Biochemist: The target is a restriction endonuclease from Pseudomonadota, possibly just one domain of it.

Target sequence: MSEVESNTNVIENTTTSSQLDVIVRTAMKAIASEIAKNPRCLRDIEWRDLERVMREVFELLGFTTELTRSGKDGGFDIRLESKEHGETHVFLVEIKHWLASGKKPGSNVLSSLVDVVAKVGGKTKGILLSSSGFTRDILNGRTEIEQHTVRIAGRNKIVSLCQNYLESVEGVWTPTTSLSEMLLEGSD

Starting minibinder: EEVEYDEEEIEKLAELFKEIKGENEDLYFVLKIIFRLFRRYRRTGDEDRAPEFFEELKEIVDIFKKQ

Computed backbone of the complex, before any changes:
């Protein structure tokens, strides 16, 4: 009986692939941390990248996510789904990242998302996230139906979601907070 | 004292972006953001944040090149 042991490179390939995954997760932690600590850095993050950062945040927090195709499909960016106490909750998220231009979403953006959510029906809600805030028309002029259909949230919500992400990776985020309640907290 | 950065090293990192983009979209995604944050903090003279992001960039590239 002989034992033939040779150095093999198979484990090295698997280790390298694992190292790439670790680096991506570490980089995401650094990105989320920087947004939370210094939200002005959002100016140097492109809108497609912010959409993907937020998707990564939502997935870690426990949502099932689906990105839409850009621009032409559906009128929102991310579909979120959570199952809580046997009930399915669906949120359609639209992200407006116009910080570089200083533009703010107005009534047309809100109305478009309201229409999309209404077509889906049921208990689906919309969330309009803006890194640059909102026009006065949205802040002061929404009907009760619009307010119940689509919630709005500014830069502070993006920051708080990144904070929740960081708490989750550290294992200190508690399950007593409903995903739906956490998502809607601090929105209007 | 100011932190100095090797401009040739920065240029070499940037040249690898095209190769990384074609081979690993997840890595390119985070690399692009980290590079922009590095440049932001280098431009503003942040002696704590700029070196931290530069080291992250080098680590990403080093691991990519070892494949």
């Amino acid at each position: 009986m002989s034992e033939v042991e040779s150095n093999t490179n198979v484990i090295e390939n698997t280790t390298t692939s694992s190292q790439l995954d670790v680096i991506v997760r570490t980089a995401m932690k650094a990105i989320a941390s920087e947004i939370a600590k210094n939200p002005r850095c959002l100016r140097d993050i492109e809108w497609r990248d912010l959409e993907r950062v937020m998707r990564e945040v939502f997935e870690l927090l426990g949502f099932t996510t689906e990105l839409t195709r850009s621009g032409k499909d559906g009128g929102f960016d991310i579909r979120l789904e959570s199952k809580e106490h046997g009930e399915t909750h669906v949120f359609l998220v639209e992200i407006k990242h116009w910080l570089a231009s200083g533009k703010k979403p107005g009534s047309n953006v809100l109305s478009s998302l309201v229409d999309v959510v209404a077509k889906v029906g049921g208990k689906t809600k919309g969330i309009l996230l803006s890194s640059s805030g909102f026009t006065r028309d949205i802040l002061n002029g929404r009907t009760e139906i619009e307010q119940h259909t689509v919630r709005i949230a500014g830069r502070n919500k993006i920051v708080s979601l990144c904070q929740n992400y960081l708490e989750s990776v550290e294992g200190v985020w508690t399950p007593t907070t409903s995903l739906s309640e956490m998502l809607l907290e601090g929105s209007d | 004292e100011e932190v100095e950065y090797d401009e040739e090293e920065i240029e070499k990192l940037a040249e690898l972006f095209k190769e990384i983009k074609g081979e690993n979209e997840d890595l390119y995604f985070v690399l692009k953001i980290i590079f922009r944050l590095f440049r932001r903090y280098r431009r503003t003279g942040d002696e704590d944040r700029a070196p931290e992001f530069f080291e992250e960039l080098k680590e990403i590239v080093d691991i990519f090149k070892k494949q």

Structural biologist: Every structure and binding outcome here is a computed estimate, not a measurement.

Biochemist: If you try N24->Q, R40->F and E56->T in the binder, what do you anticipate?

Structural biologist: A large decline in predicted binding. Q24 settles against target L20, but T56 loses its faint contacts. F40 keeps the arginine's neighbors but cannot form its salt bridge to target D44, a plausible cost.

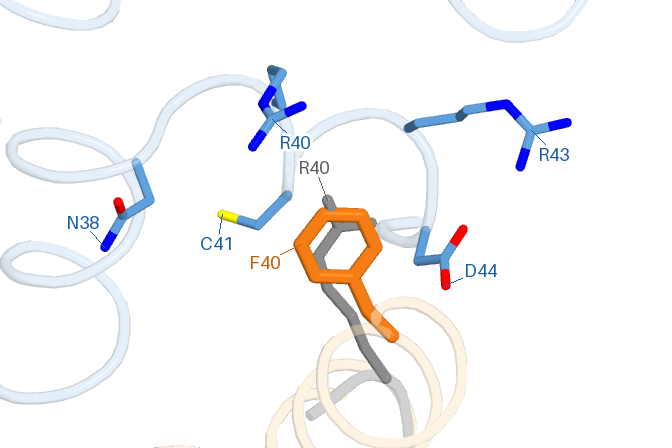
R40->F near target C41 and D44, with the old side chain gray, the new one orange and target residues blue. Each close-up shows one of several predicted models, with close polar atoms joined by dashes; the discussion ignores those that don't recur across predictions.

Biochemist: If we swap in F29->E, I33->L and Q67->S, does the binder hold on differently?

Structural biologist: Yes, its predicted hold is far weaker, with no reliable placement. F29 lay against target M28, D49, R52 and V53, so glutamate may put a negative charge beside D49. The changes at 33 and 67 could also contribute.

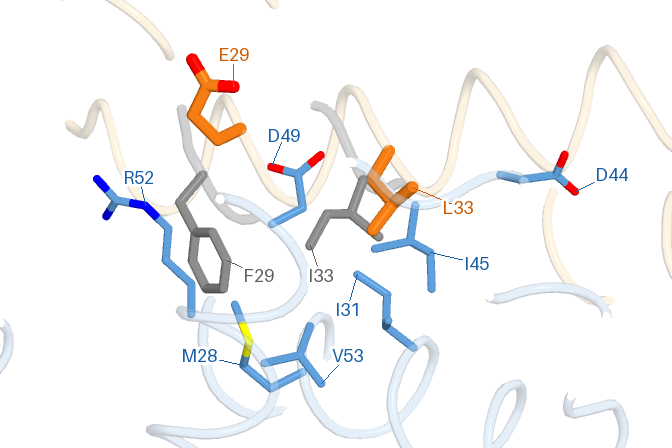
I33->L and F29->E near target I31, I45 and D49.

Biochemist: Do I33->K, R36->N and I60->F improve recognition?

Structural biologist: No, predicted recognition worsens greatly, and the pose is uncertain. Lysine probably suits target I31 and I45 poorly, and asparagine cannot replace R36's salt bridge to target E46. Position 60, previously against target I23, also gets bulkier.

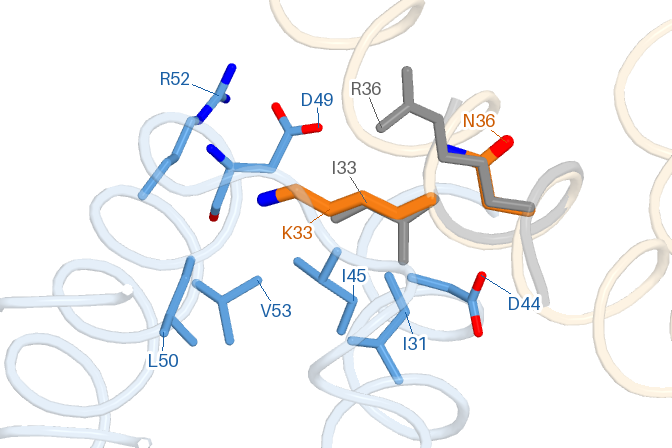
I33->K and R36->N, overlaid on the earlier pose, near target I31, I45 and D49.

Biochemist: What would you expect from D26->F, F29->M and V30->L?

Structural biologist: An improvement in modelled binding, making this the working design. F26 trades a salt bridge with target R52 for packing against V24, R52 and E56. M29 retains target D49 and R52, while L30 covers target A27, M28 and I31. Added nonpolar contact may help, though no mutation is tested alone.

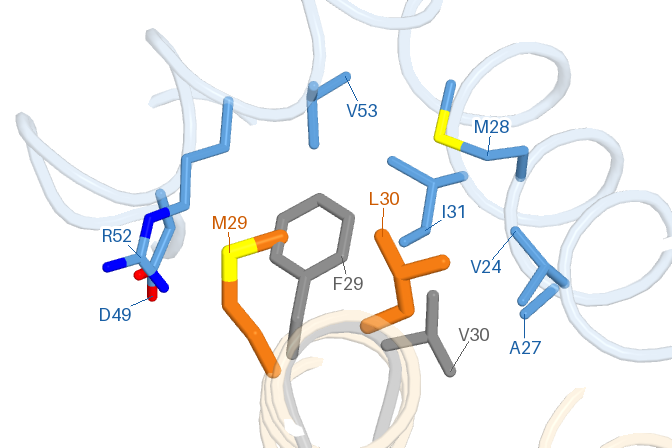
V30->L and F29->M near target A27, M28, I31 and R52.

Biochemist: Does the hold change with I33->L, L37->P and I60->L?

Structural biologist: Yes, it is predicted to weaken sharply, leaving no trustworthy pose. L37 only grazed the target, but proline probably disrupts the binder's second helix. The new leucines also reshape side chains that met target I31 and I45, and T26 and A27.

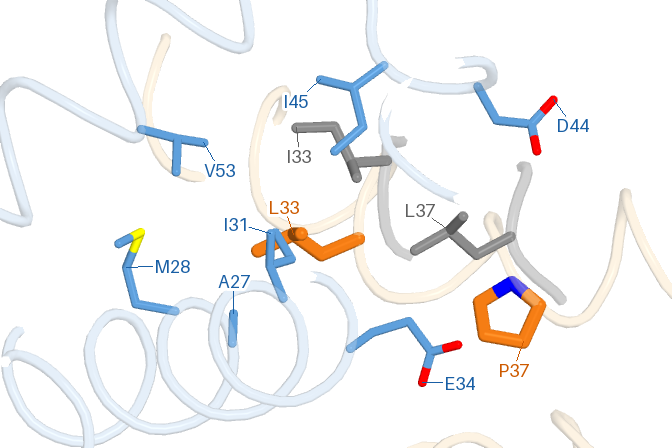
I33->L and L37->P, overlaid on the earlier pose, near target I31, E34 and I45.

Biochemist: Is recognition better with L37->F, E56->I and Q67->L?

Structural biologist: Yes, predicted recognition improves, and this becomes the working design. Where leucine made glancing contact, F37 nestles among target I31, E34, C41, D44 and I45. I56 offers target A30 a nonpolar partner in place of a charge, and L67 adds target L20 to Q19. The credit cannot be divided.

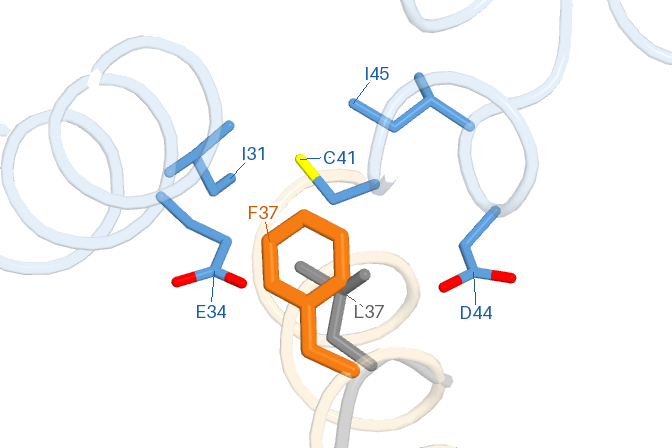
L37->F among target I31, E34, C41, D44 and I45.

Biochemist: What do you anticipate for F26->T, K32->E and R36->W?

Structural biologist: A predicted decline. T26 keeps only target E56. The salt bridges from K32 to target D49 and R36 to target E46 disappear, as does R36's hydrogen bond to the backbone of target D44. This acidic patch seems to prefer positive partners.

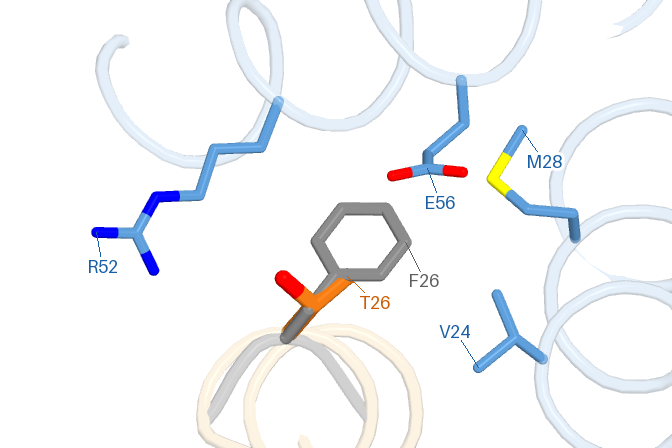
F26->T near target V24, R52 and E56.

Biochemist: With M29->E, I33->T and F37->L, does the binder hold on differently?

Structural biologist: Yes, much more weakly in the prediction. E29 hardly reaches target D49, a like charge. T33 gains a hydrogen bond to that aspartate but leaves target I31, and L37 keeps only target D44. Thinner cover over the target's hydrophobic residues is a likely cost.

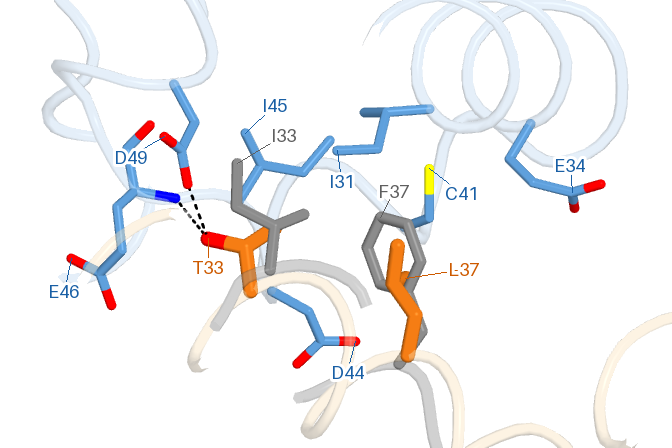
F37->L and I33->T near target I31, I45 and D49.

Biochemist: Do L27->Y, F37->W and R49->N improve recognition?

Structural biologist: No, predicted recognition is far worse, with no dependable pose. Larger rings may crowd L27's place against target I23 and V24, or F37's pocket, and asparagine gives up R49's salt bridge to target E34.

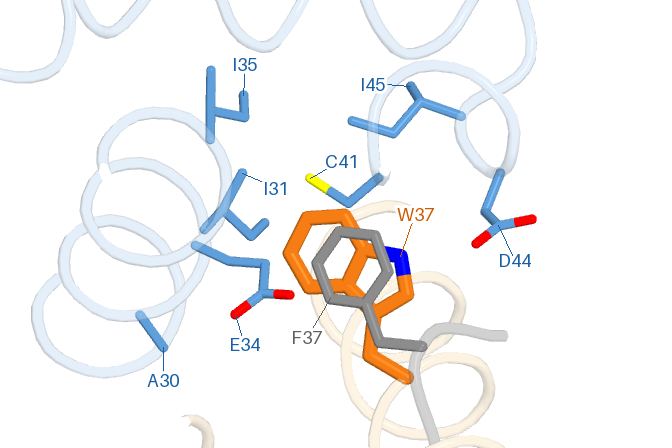
F37->W near target I31, E34 and C41.

Biochemist: What would you expect from F26->M, F37->Y and F64->Y?

Structural biologist: Essentially no predicted change, so the working design stays. M26 loses target V24 and R52, Y37 loses I45 and Y64 loses L20. Binder M29 and L30 pick up target V53 and V24, perhaps compensating.

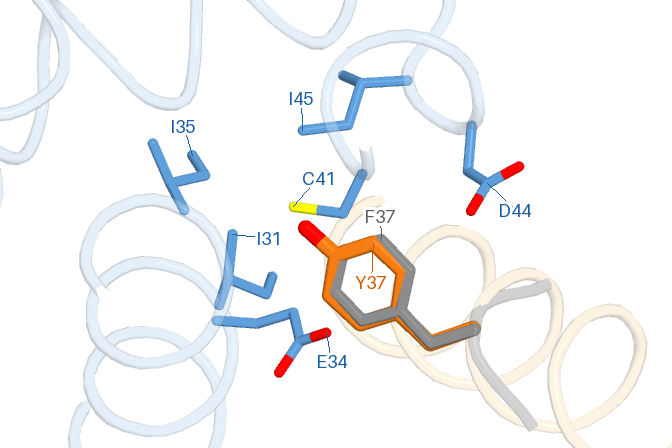
F37->Y near target I31, E34, C41 and D44.

Biochemist: If we swap in F26->Y, I34->V and F37->W, does the hold change?

Structural biologist: Yes, the modelled hold weakens. Both rings keep their partners and add hydrogen bonds, Y26 to target E56 and W37 to the backbone of target C41. V34 loses target A27, and binder L27 and F64 lose some packing, but the cause is unclear.

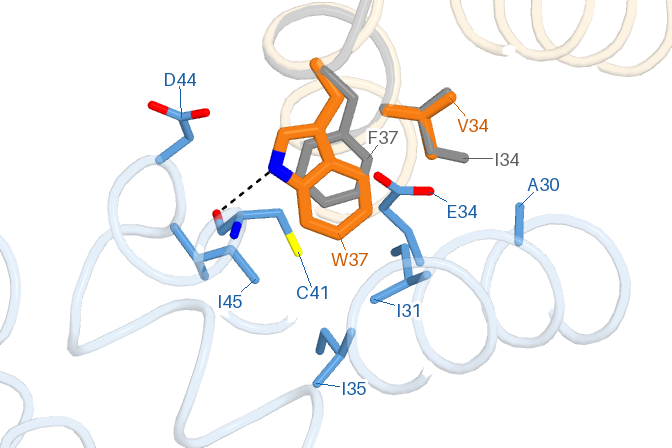
F37->W and I34->V near target I31, E34 and C41.

Biochemist: Is recognition better with F26->Y, I34->A and I63->K?

Structural biologist: No, predicted recognition is about the same, and we keep the working design. Y26 preserves the ring's contacts, and K63 still lies against target I23. A34 lets go of target A27 and I31, so shrinking position 34 seems an insufficient explanation for the previous decline.

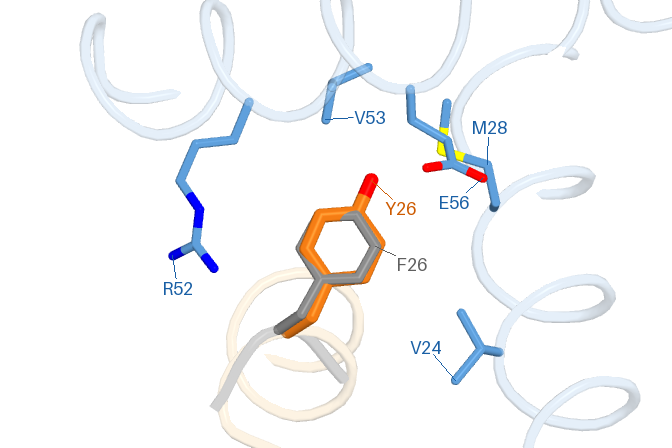
F26->Y near target V24, R52 and E56.

Biochemist: What do you anticipate for E25->Q, F37->L and F53->L?

Structural biologist: Essentially unchanged predicted binding, so nothing is carried forward. Q25 drops the salt bridge to target R52, L37 keeps only target E34 and C41, and L53 still meets target E34. Apparently neither that bridge nor a ring at 37 is indispensable.

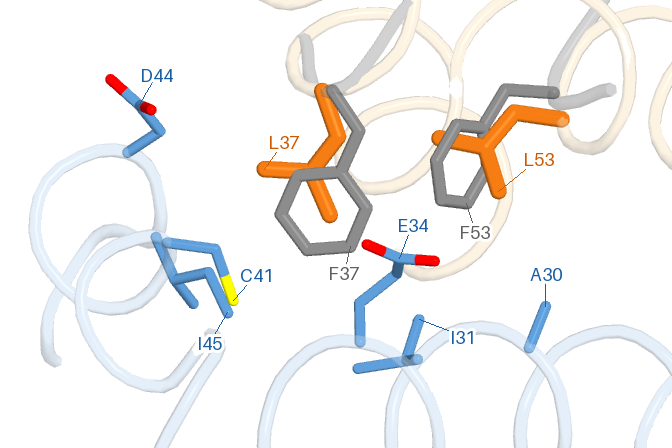
F37->L and F53->L near target E34 and C41.

Biochemist: Does the hold change with N24->K, R36->K and F37->L?

Structural biologist: Yes, it is predicted to be far weaker. K24 rests against target L20, and L37 only brushes its pocket. Although still positive, K36 loses the bonds to target E46 and the D44 backbone. Since L37 was tolerated in the previous candidate, suspicion falls on the lysines.

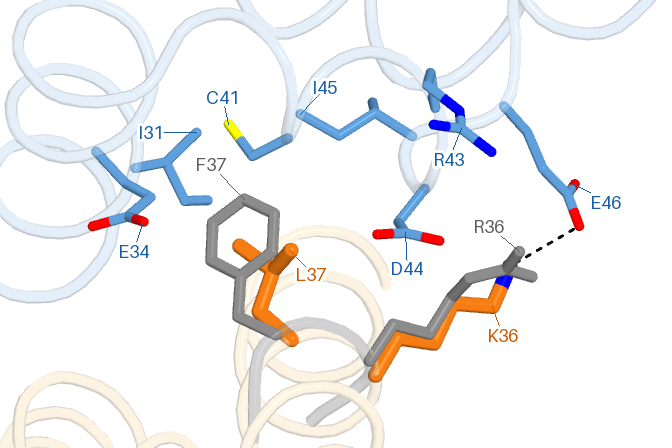
F37->L and R36->K near target C41, D44 and E46.

Biochemist: Do E25->K, R40->K and R49->Y improve recognition?

Structural biologist: No, predicted recognition falls steeply. Salt bridges to target R52, D44 and E34, respectively, all vanish, and binder Y41 loses its hydrogen bond to target E34. Y49 finds target N38, C41 and D44, apparently without making up the loss.

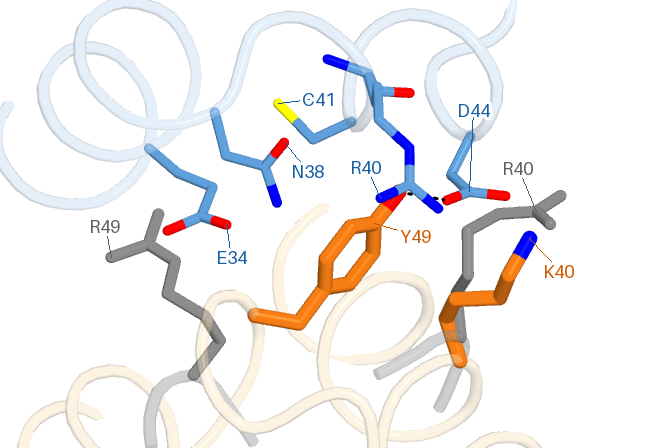
R49->Y and R40->K near target E34, N38 and D44, with the old binder overlaid on the new pose.

Biochemist: What would you expect from L27->F, F37->H and R40->A?

Structural biologist: A large predicted decline, with the placement in doubt. Alanine cannot bridge to target D44, histidine brings polarity toward target I31 and I45, and a ring at 27 may crowd target I23 and V24. Any could be responsible.

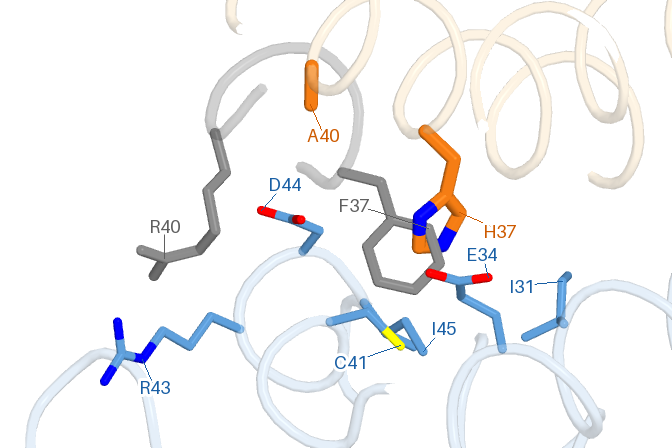
F37->H and R40->A near target I31, D44 and I45.

Biochemist: With N24->D, K32->N and I34->T, does the binder hold on differently?

Structural biologist: Yes, the predicted hold weakens. D24 stays peripheral, and T34 only skims target A27 and I31. As alanine was tolerated at 34, K32's lost salt bridge to target D49 is a likelier suspect, though unproven.

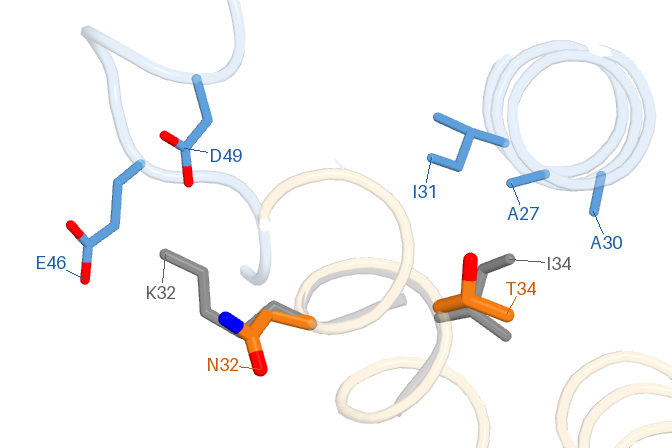
I34->T and K32->N near target A27, I31 and D49.

Biochemist: Which design comes out best overall?

Structural biologist: The working design, carrying D26->F, F29->M, V30->L, L37->F, E56->I and Q67->L. It has a confidently modelled interface and is predicted to bind better than the start.

Final sequence: EEVEYDEEEIEKLAELFKEIKGENEFLYMLLKIIFRFFRRYRRTGDEDRAPEFFEILKEIVDIFKKL

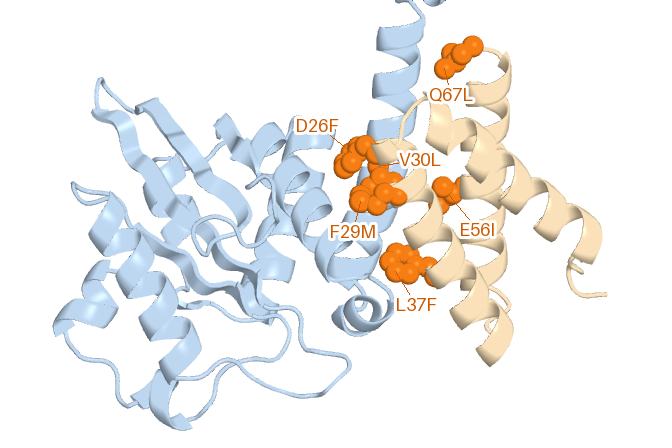
The final complex, with the target pale blue, the binder pale orange and side chains that differ from the start as orange spheres.

Biochemist: What does this target want from a binder?

Structural biologist: The predictions favor nonpolar side chains along the target helix running from L20 to I31, supplied by binder F26, L27, L30, I33, I56, I60, F64 and L67. Binder 37 suits phenylalanine, though tyrosine and sometimes leucine are tolerated, and 26 accepts methionine or tyrosine in some combinations.

They also favor positive partners for the target's acids: binder K32 for D49, R36 for E46, R40 for D44 and R49 for E34. Lysine does not reproduce the arginine bridges at 36 or 40.

They disfavor glutamate at binder 29, rings at 27, proline or tryptophan at 37, and every replacement tried at 24 and 33. Because the mutations come in groups, each of these preferences remains an inference.